Target, the CUB domain of embryonic protein UVS.2 from Xenopus laevis: CGGAFYSSPKTFTSPNYPGNYTTNTNCTWTITAPAGFKVSLRITDFELEIGASCRYDYLNIYNSTLGAVMGPYCGPIDFHSAIVSKSNSMMITMNSDFSKQYKGFSATYTFV

Starting nanobody: EVQLVESGGGLVQAGGSLRLSCVASGITLDEDATAWYRQPPGNERDWVATIYEDSTRYADSVKGRFTVSRDNAKNTLYLQMNSLEPEDTATYYCWDHNEDIWGQGTLVTVSS

A model of the two together, with the target as the first chain:
């Protein structure tokens, strides 16, 4: 799971989406826009196992290669707007534990 | 095989103009993000301009003086350089973001 992406637009998902994601998932997606552009990410569907401080299953979004993390995210979330990177790159990580899997997520990005 | 071939470099006096060309083979430029970079003598390669779809982006140092464009029928990327300054002296490279491919470069020397 995971990948390095250089072209746009593209949709990517958690494993098995729209079926339940796998246990012990460690996926990393990197998105690199052309110089002078930024990554605009829309998460169109999202449900991970909820837990205090998202300690079970979570998604993190890094809005640059040196970036501050946005997240962790877990539970059902309705993302209402795109997340725009501060640089020309974005990294997304997903981690799951041994138990309780949900549909995961679907996301689409463009370069802006 | 993918190739990018730059041409149009040369010696020009300050305040002059020059147009660089980058002819692509093995790829179609109209779907790719492509860019110009330059490497001043003894320095690192710096980003100059990017064209992606109908959008262009420019480094602050060249904004208003340089124009990047593309002729899809000729599969050629152009850099129109106006109001040239001695600080613009560099080897200019074209780069394809999608293939991560560089040309061989063309030298531009701006004399005072």
């Amino acid at each position: 799971c995971g990948g390095a992406f250089y072209s746009s637009p593209k949709t990517f998902t958690s494993p098995n989406y729209p079926g339940n994601y796998t246990t012990n998932t460690n996926c990393t997606w990197t998105i690199t826009a052309p110089a002078g552009f930024k990554v605009s990410l829309r998460i169109t569907d999202f449900e991970l196992e909820i837990g205090a401080s998202c300690r079970y299953d979570y998604l993190n979004i890094y809005n640059s290669t040196l970036g501050a993390v946005m997240g962790p995210y877990c539970g059902p979330i309705d993302f209402h707007s795109a997340i725009v990177s501060k640089s020309n790159s974005m990294m997304i990580t997903m981690n799951s534990d041994f138990s309780k899997q949900y549909k995961g997520f679907s996301a689409t990005y463009t370069f802006v | 095989e993918v190739q990018l071939v730059e041409s149009g470099g040369g010696l020009v006096q300050a305040g002059g103009s020059l147009r660089l060309s980058c002819v692509a083979s093995g790829i179609t430029l109209d779907e790719d993000a492509t860019a110009w970079y330059r490497q001043p003598p003894g320095n690192e390669r710096d980003w100059v301009a990017t064209i992606y779809e109908d959008s262009t982006r420019y480094a602050d140092s060249v904004k208003g003086r340089f124009t990047v464009s593309r002729d899809n029928a000729k599969n050629t990327l152009y850099l129109q350089m106006n109001s040239l300054e001695p600080e613009d002296t560099a080897t200019y490279y074209c780069w394809d973001h999608n293939e991560d491919i560089w040309g061989q470069g063309t030298l531009v020397t701006v004399s005072s």

The site comprises target loop residues Y6, S7 and A33 to F37, with strand residues T32, F111 and V112. The nanobody's A33 (CDR1) rests on target P34, and its framework W47 on A35 and G36. CDR2 gathers around target F37, while CDR3 reaches Y6 and T32 to P34.

Residues are numbered sequentially along each chain, not by an antibody scheme. All structures and changes in binding here come from computation, not experiment.

## Candidate 1: N98D

In CDR3, N98 only grazes target S7. With aspartate in its place, predicted affinity is essentially unchanged. D98 also just brushes S7, so the new charge seems to matter little at this edge. The starting design stays.

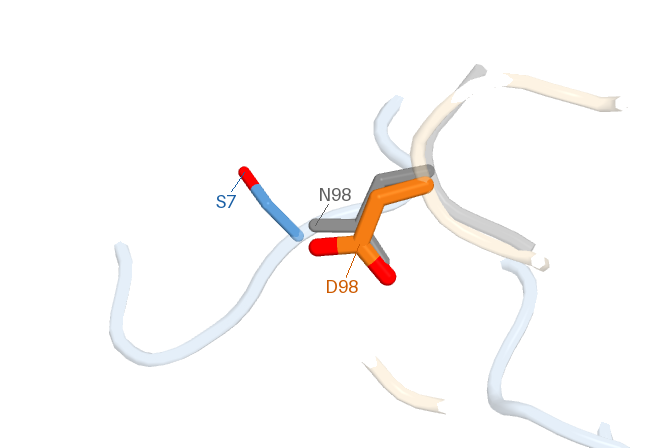
N98D beside target S7, with the old side chain in gray, the new one in orange and target residues in blue. Throughout, dashed lines are the polar contacts of just the one model drawn; the description keeps to bonds found in a majority of the models.

## Candidate 2: T50V

T50, in CDR2, hydrogen-bonds to the backbone of target A35 and leans on F37. On changing it to valine, predicted affinity falls sharply, and the complex cannot be modelled reliably. Valine has nearly threonine's shape but a methyl in place of the hydroxyl, which suggests that the hydrogen bond matters.

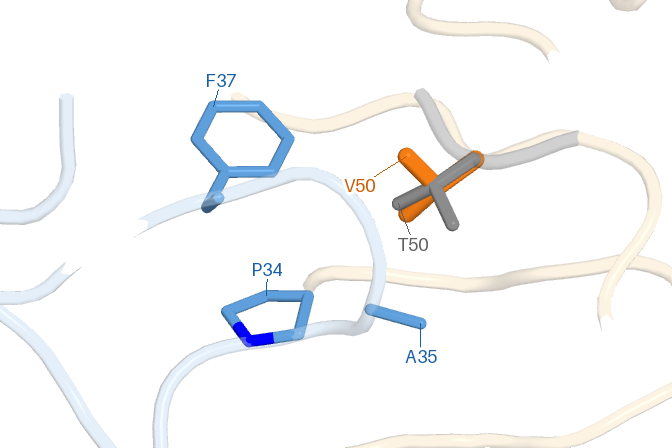
T50V with target P34, A35 and F37.

## Candidate 3: H97Y

CDR3's H97 hydrogen-bonds to the target backbone at Y6 and T32 and lies against target T32, A33 and P34. The tyrosine variant is predicted to bind about as tightly. Y97 keeps the bond to T32 and contacts target Y6, A33 and P34, with ring contact at Y6 perhaps offsetting the hydrogen bond lost there. H97 is retained.

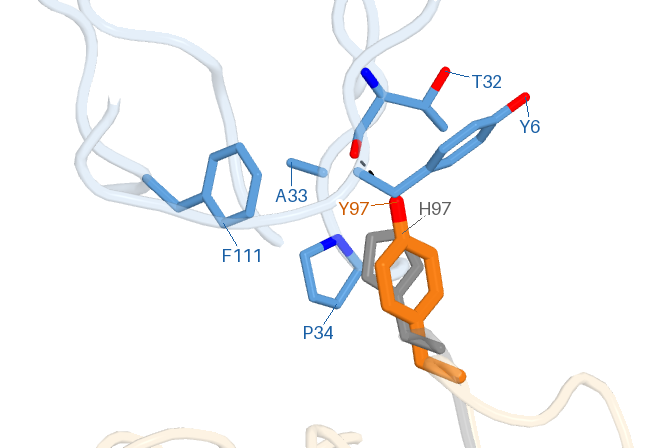
H97Y among target Y6, T32, A33, P34 and F111.

## Candidate 4: S55Y/R57L

Both CDR2 residues touch target F37, and R57 also covers G36. This candidate is predicted to bind much more weakly, and its placement is uncertain. A bulky ring at 55 might crowd the site, or leucine might lack arginine's reach and polarity; the pair cannot separate these possibilities.

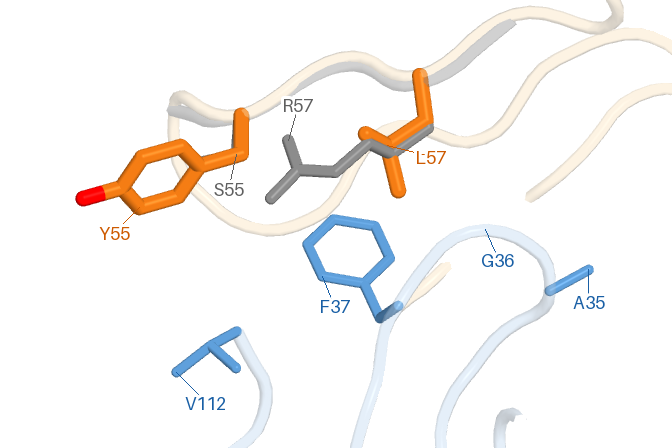
S55Y/R57L overlaid on the earlier pose, with target A35, G36, F37 and V112.

## Candidate 5: T50A/S55R

T50 bonds to the target's A35 backbone and, like S55, touches F37. Predicted affinity falls when both are replaced, and no dependable binding mode emerges. Alanine, like valine, lacks the hydroxyl, although the long, charged R55 could also contribute.

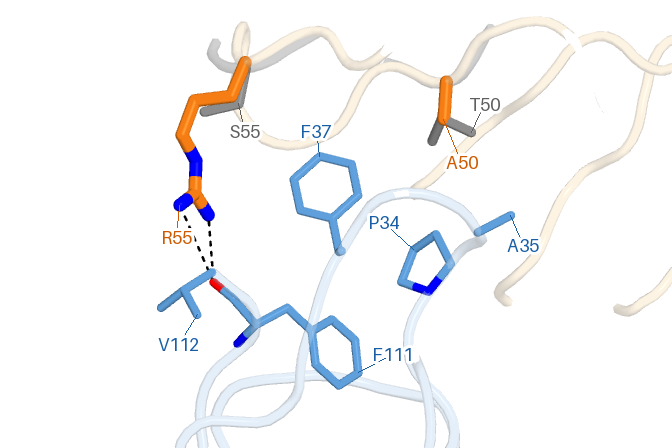
T50A/S55R near target P34, A35, F37, F111 and V112.

## Candidate 6: Y52S

Y52 of CDR2 sits against two target phenylalanines, F37 and F111. Serine brings a steep fall in predicted affinity and leaves the docking unresolved. A small polar side chain probably cannot cover this hydrophobic patch.

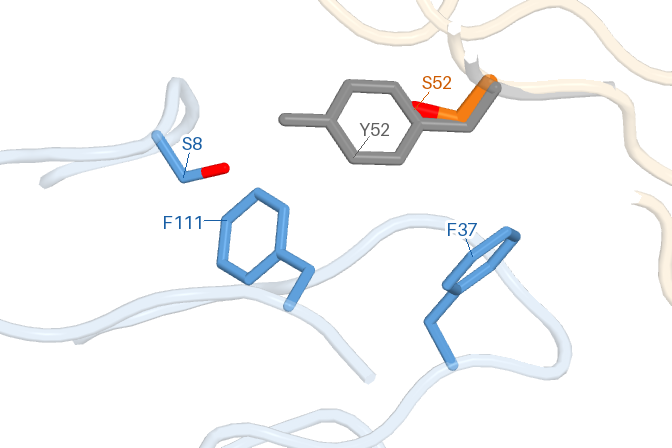
Y52S with target S8, F37 and F111.

## Candidate 7: R57N

Here R57, which lies along target G36 and F37, is changed alone. The nanobody is predicted to bind far more weakly, with no trustworthy pose. Asparagine is polar but short and neutral, so arginine's length, its charge or both appear to count.

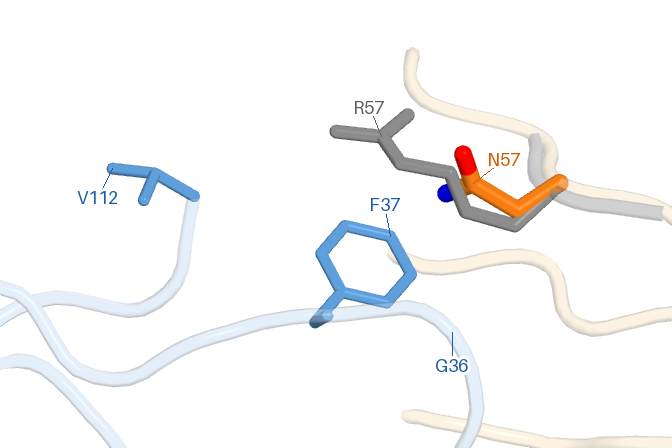
R57N superimposed on the earlier pose, with target G36, F37 and V112.

## Candidate 8: Y52F/R57Q

Y52 contacts target F37 and F111, and R57 contacts G36 and F37. Predicted affinity falls a long way, and the model settles on no clear arrangement. Phenylalanine preserves the ring, so losing arginine is the likelier cause given candidate 7, though neither substitution is tested alone.

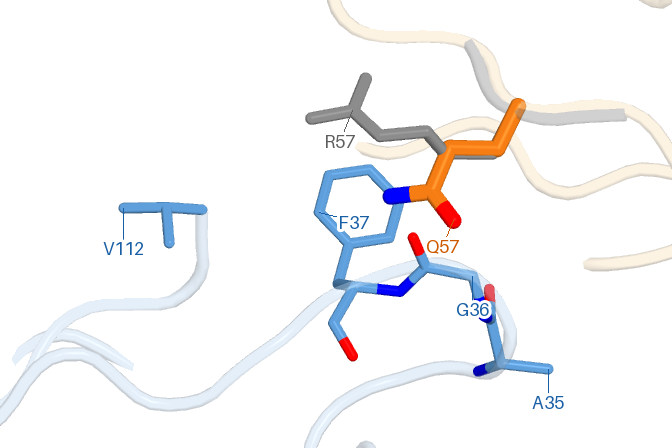
R57Q overlaid on the earlier pose, with target A35, G36, F37 and V112.

## Candidate 9: T50K/R57Y

These substitutions replace the threonine bonded to target A35 and the arginine over G36 and F37. Much weaker binding is predicted, again without a reliable pose. Lysine may be too long for threonine's place, and tyrosine lacks arginine's charge and flexibility. Either could explain the loss.

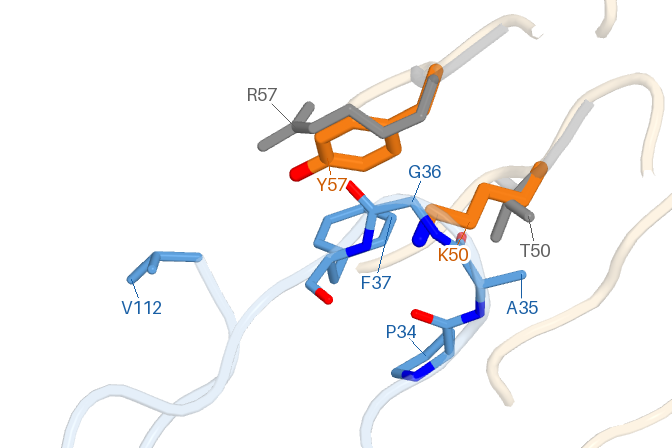
T50K/R57Y set onto the earlier pose, with target P34, A35, G36, F37 and V112.

## Candidate 10: Y52R

The tyrosine against target F37 and F111 now becomes arginine. Predicted affinity falls, though less than with serine, and the binding geometry is uncertain. Arginine's long aliphatic stem may partly cover the phenylalanines, while its charged tip suits them poorly.

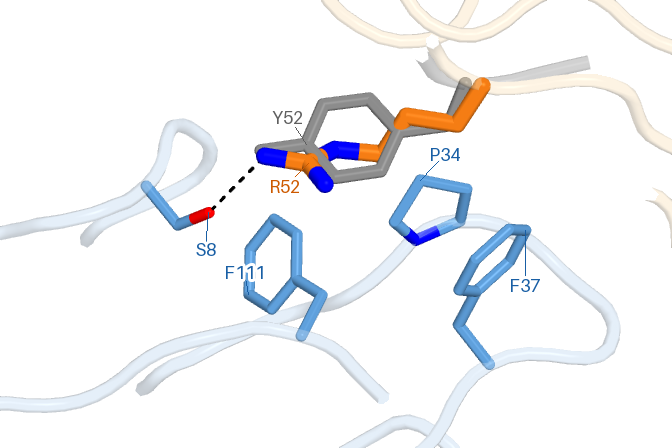
Y52R near target S8, P34, F37 and F111.

## Candidate 11: D100R

D100, in CDR3, makes no lasting contact with the target. With arginine here, predicted affinity rises substantially. R100 reaches target Y6, and in this design H97 also rests on Y6 while R57 hydrogen-bonds to the G36 backbone. Arginine's flat, positive end suits an aromatic ring, which may explain the gain, as may removal of the negative charge. This becomes the best design so far, and the next candidates build on it.

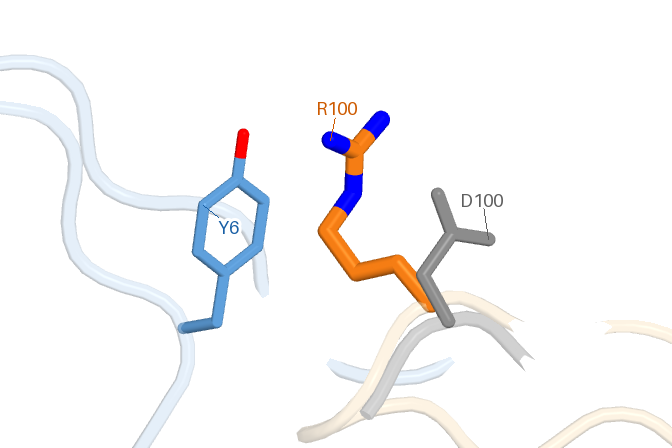
D100R beside target Y6.

## Candidate 12: R57H/R100T

R57 bonds to the backbone of target G36 and touches G36 and F37, while R100 lies on Y6. Replacing both gives a design predicted to bind far more weakly, whose position on the target is unclear. Both new side chains are shorter, so contacts may be lost on either side of the site.

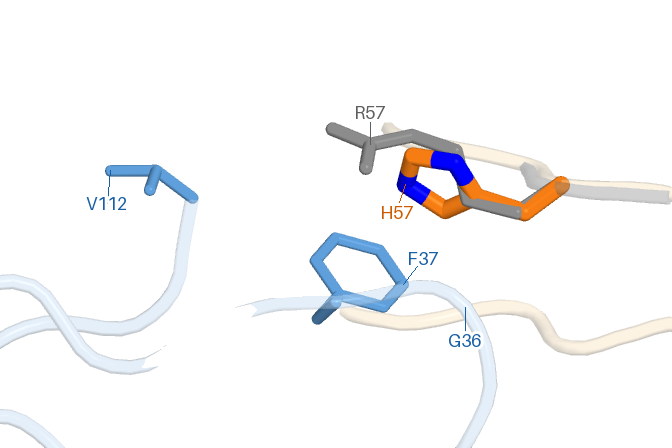
R57H superimposed on the earlier pose, with target G36, F37 and V112.

## Candidate 13: N98D

This substitution returns, now alongside R100, where N98 skims target Y6 and S7. Predicted affinity holds about level. Yet D98 touches and hydrogen-bonds to S7, binder T50 meets P34, and binder Y52 and R57 gain hydrogen bonds to target S8 and the V112 backbone, respectively. The contacts do not explain the lack of gain, and the substitution is not adopted here.

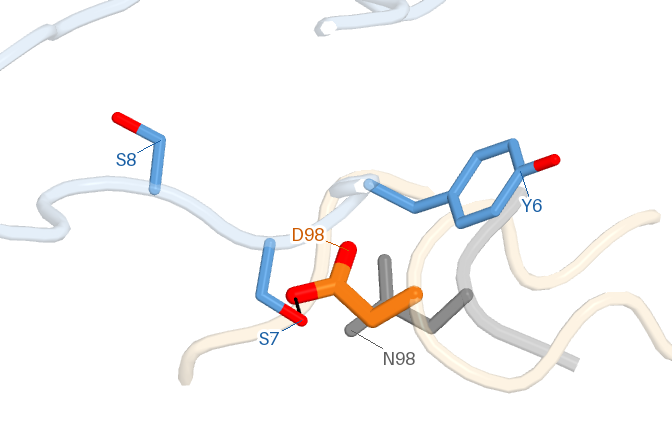
N98D with target Y6, S7 and S8.

## Candidate 14: Y52G/R100L

Y52 covers target F37 and F111, and R100 covers Y6. The pair of substitutions causes a large fall in predicted affinity. L100 still touches Y6, but G52 makes no steady contact and binder S55 loses F37. Uncovering the phenylalanines is a plausible cause, although the lost charge at 100 may share the blame.

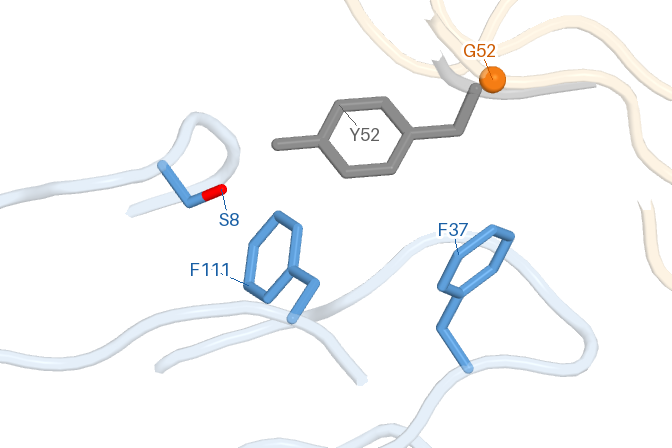
Y52G with target S8, F37 and F111.

## Candidate 15: D32N/R100D

Binder D32, in CDR1, has no persistent target contact, whereas R100 rests on Y6. This candidate is predicted to bind much more weakly. Neither N32 nor D100 engages the target, and H97 stops resting on Y6, although binder Y52 gains a hydrogen bond to S8 and contact with P34. Undoing D100R probably accounts for the fall; the effect of D32N alone is unknown.

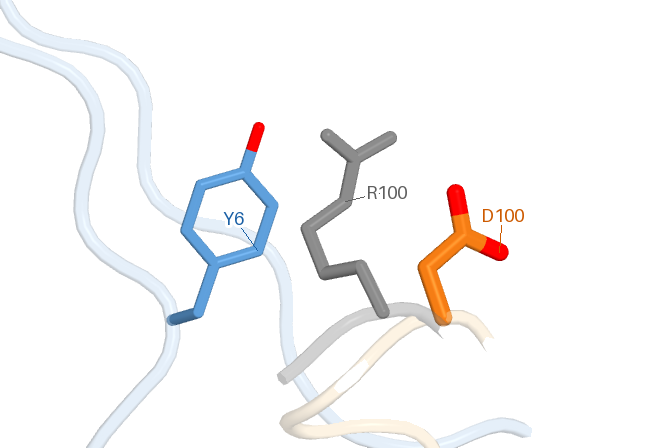
R100D beside target Y6.

## Candidate 16: R57G/R100W

The arginines at target G36 and F37 (R57) and at Y6 (R100) give way to glycine and tryptophan. Predicted affinity falls heavily, and no convincing complex is found. Glycine removes the side chain at 57 altogether, which could be reason enough, so little can be inferred about tryptophan at 100.

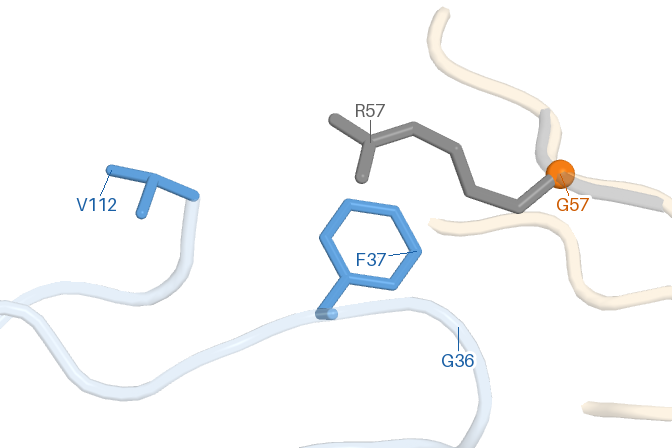
R57G overlaid on the earlier pose, with target G36, F37 and V112.

## Candidate 17: A33L

The binder's A33 sits against target P34. The leucine variant is predicted to bind far more weakly. L33 touches P34 and F111, and binder T50 gains P34, but Y52 loses F111. The larger side chain seems to compete with Y52 for space, so added hydrophobic bulk need not help.

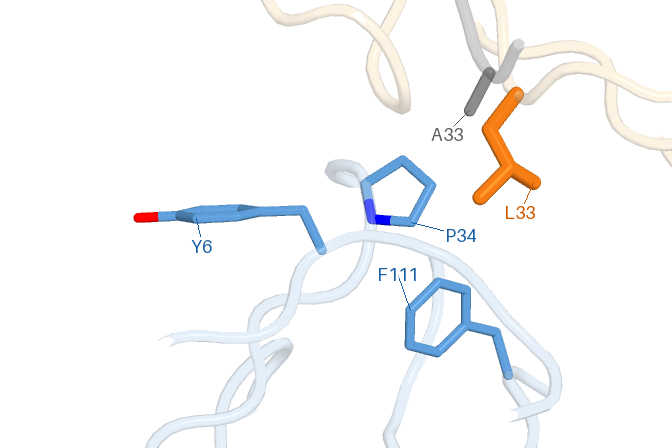
A33L near target Y6, P34 and F111.

## Candidate 18: Y52W/H97P

Y52 touches target F37 and F111. H97 bonds to the target backbone at Y6 and T32 and lies against Y6 and T32 to P34. Predicted affinity falls markedly. W52 spreads over S8, P34, F37 and F111, but P97 has no stable contact and R100 leaves Y6. Proline cannot donate hydrogen bonds and may reshape CDR3, making it the likelier culprit, though tryptophan is not cleared.

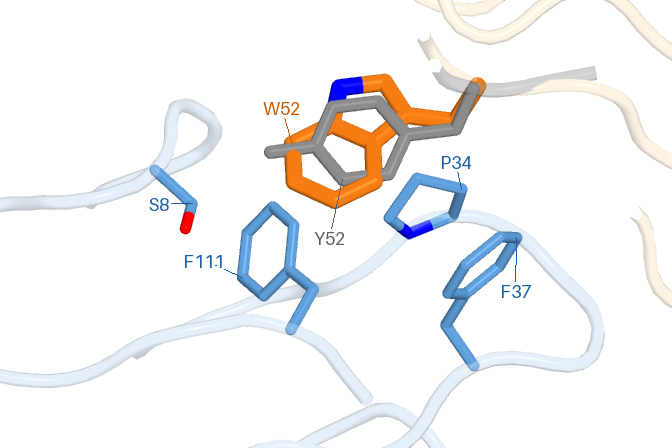
Y52W among target S8, P34, F37 and F111.

## Candidate 19: Y52L/N98D

Y52 lies on target F37 and F111, while N98 only brushes Y6 and S7. With both substitutions, the nanobody is predicted to bind more tightly. L52 keeps both phenylalanine contacts, D98 touches and hydrogen-bonds to S7, and binder T50 gains P34. Because N98D alone made little difference on this background, the gain points to leucine, by itself or in concert with D98. A compact hydrophobic side chain may fit the phenylalanines better than a ring. Both substitutions are kept.

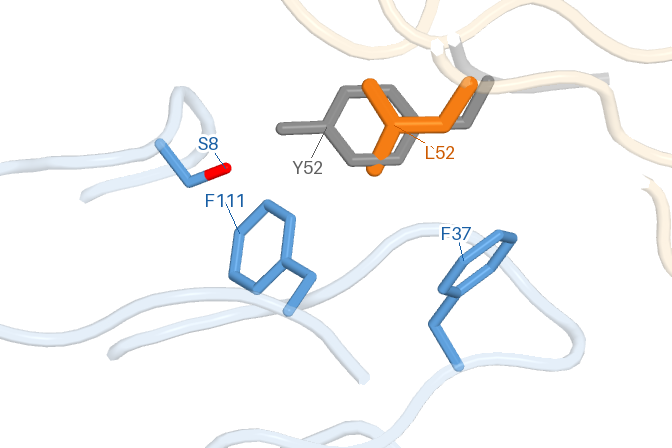
Y52L with target S8, F37 and F111.

## What this target wants from a binder

The best design overall is candidate 19, which carries Y52L/N98D/D100R: EVQLVESGGGLVQAGGSLRLSCVASGITLDEDATAWYRQPPGNERDWVATILEDSTRYADSVKGRFTVSRDNAKNTLYLQMNSLEPEDTATYYCWDHDERIWGQGTLVTVSS

It is predicted to bind much more tightly than the starting nanobody, and its interface is modelled with confidence.

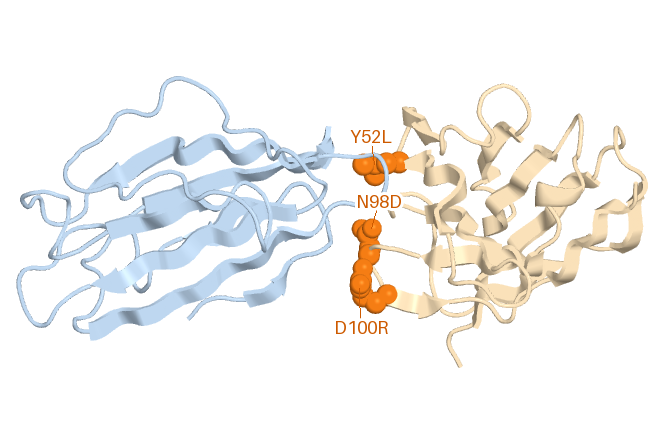
The final complex, with the target in pale blue, the binder in pale orange and side chains that differ from the start as orange spheres.

At target F37 and F111, the predictions favor a hydrophobic side chain at binder position 52, with leucine in the best design. Serine and arginine do poorly there. Along the target's P34 to F37 loop, they favor a small residue at binder 33, threonine at 50 to bond to the A35 backbone, and arginine at 57 to cover G36 and F37 and bond to the backbone. Every candidate that replaces T50 or R57 is predicted to bind more weakly. Binder W47 and S55 also line this loop, but neither is changed alone.

At target Y6, the predictions favor arginine over aspartate at binder 100, the largest gain seen. Position 97 accepts histidine or tyrosine, both rings able to bond to the target's T32 backbone, and 98 accepts asparagine or aspartate beside S7.

The changes to avoid are extra bulk at binder 33, loss of the hydroxyl at 50, loss of either arginine and, probably, proline at 97. The predictions reward well-fitted contact with the target's aromatic residues and exposed backbone, and additional contacts alone are no guarantee of a gain.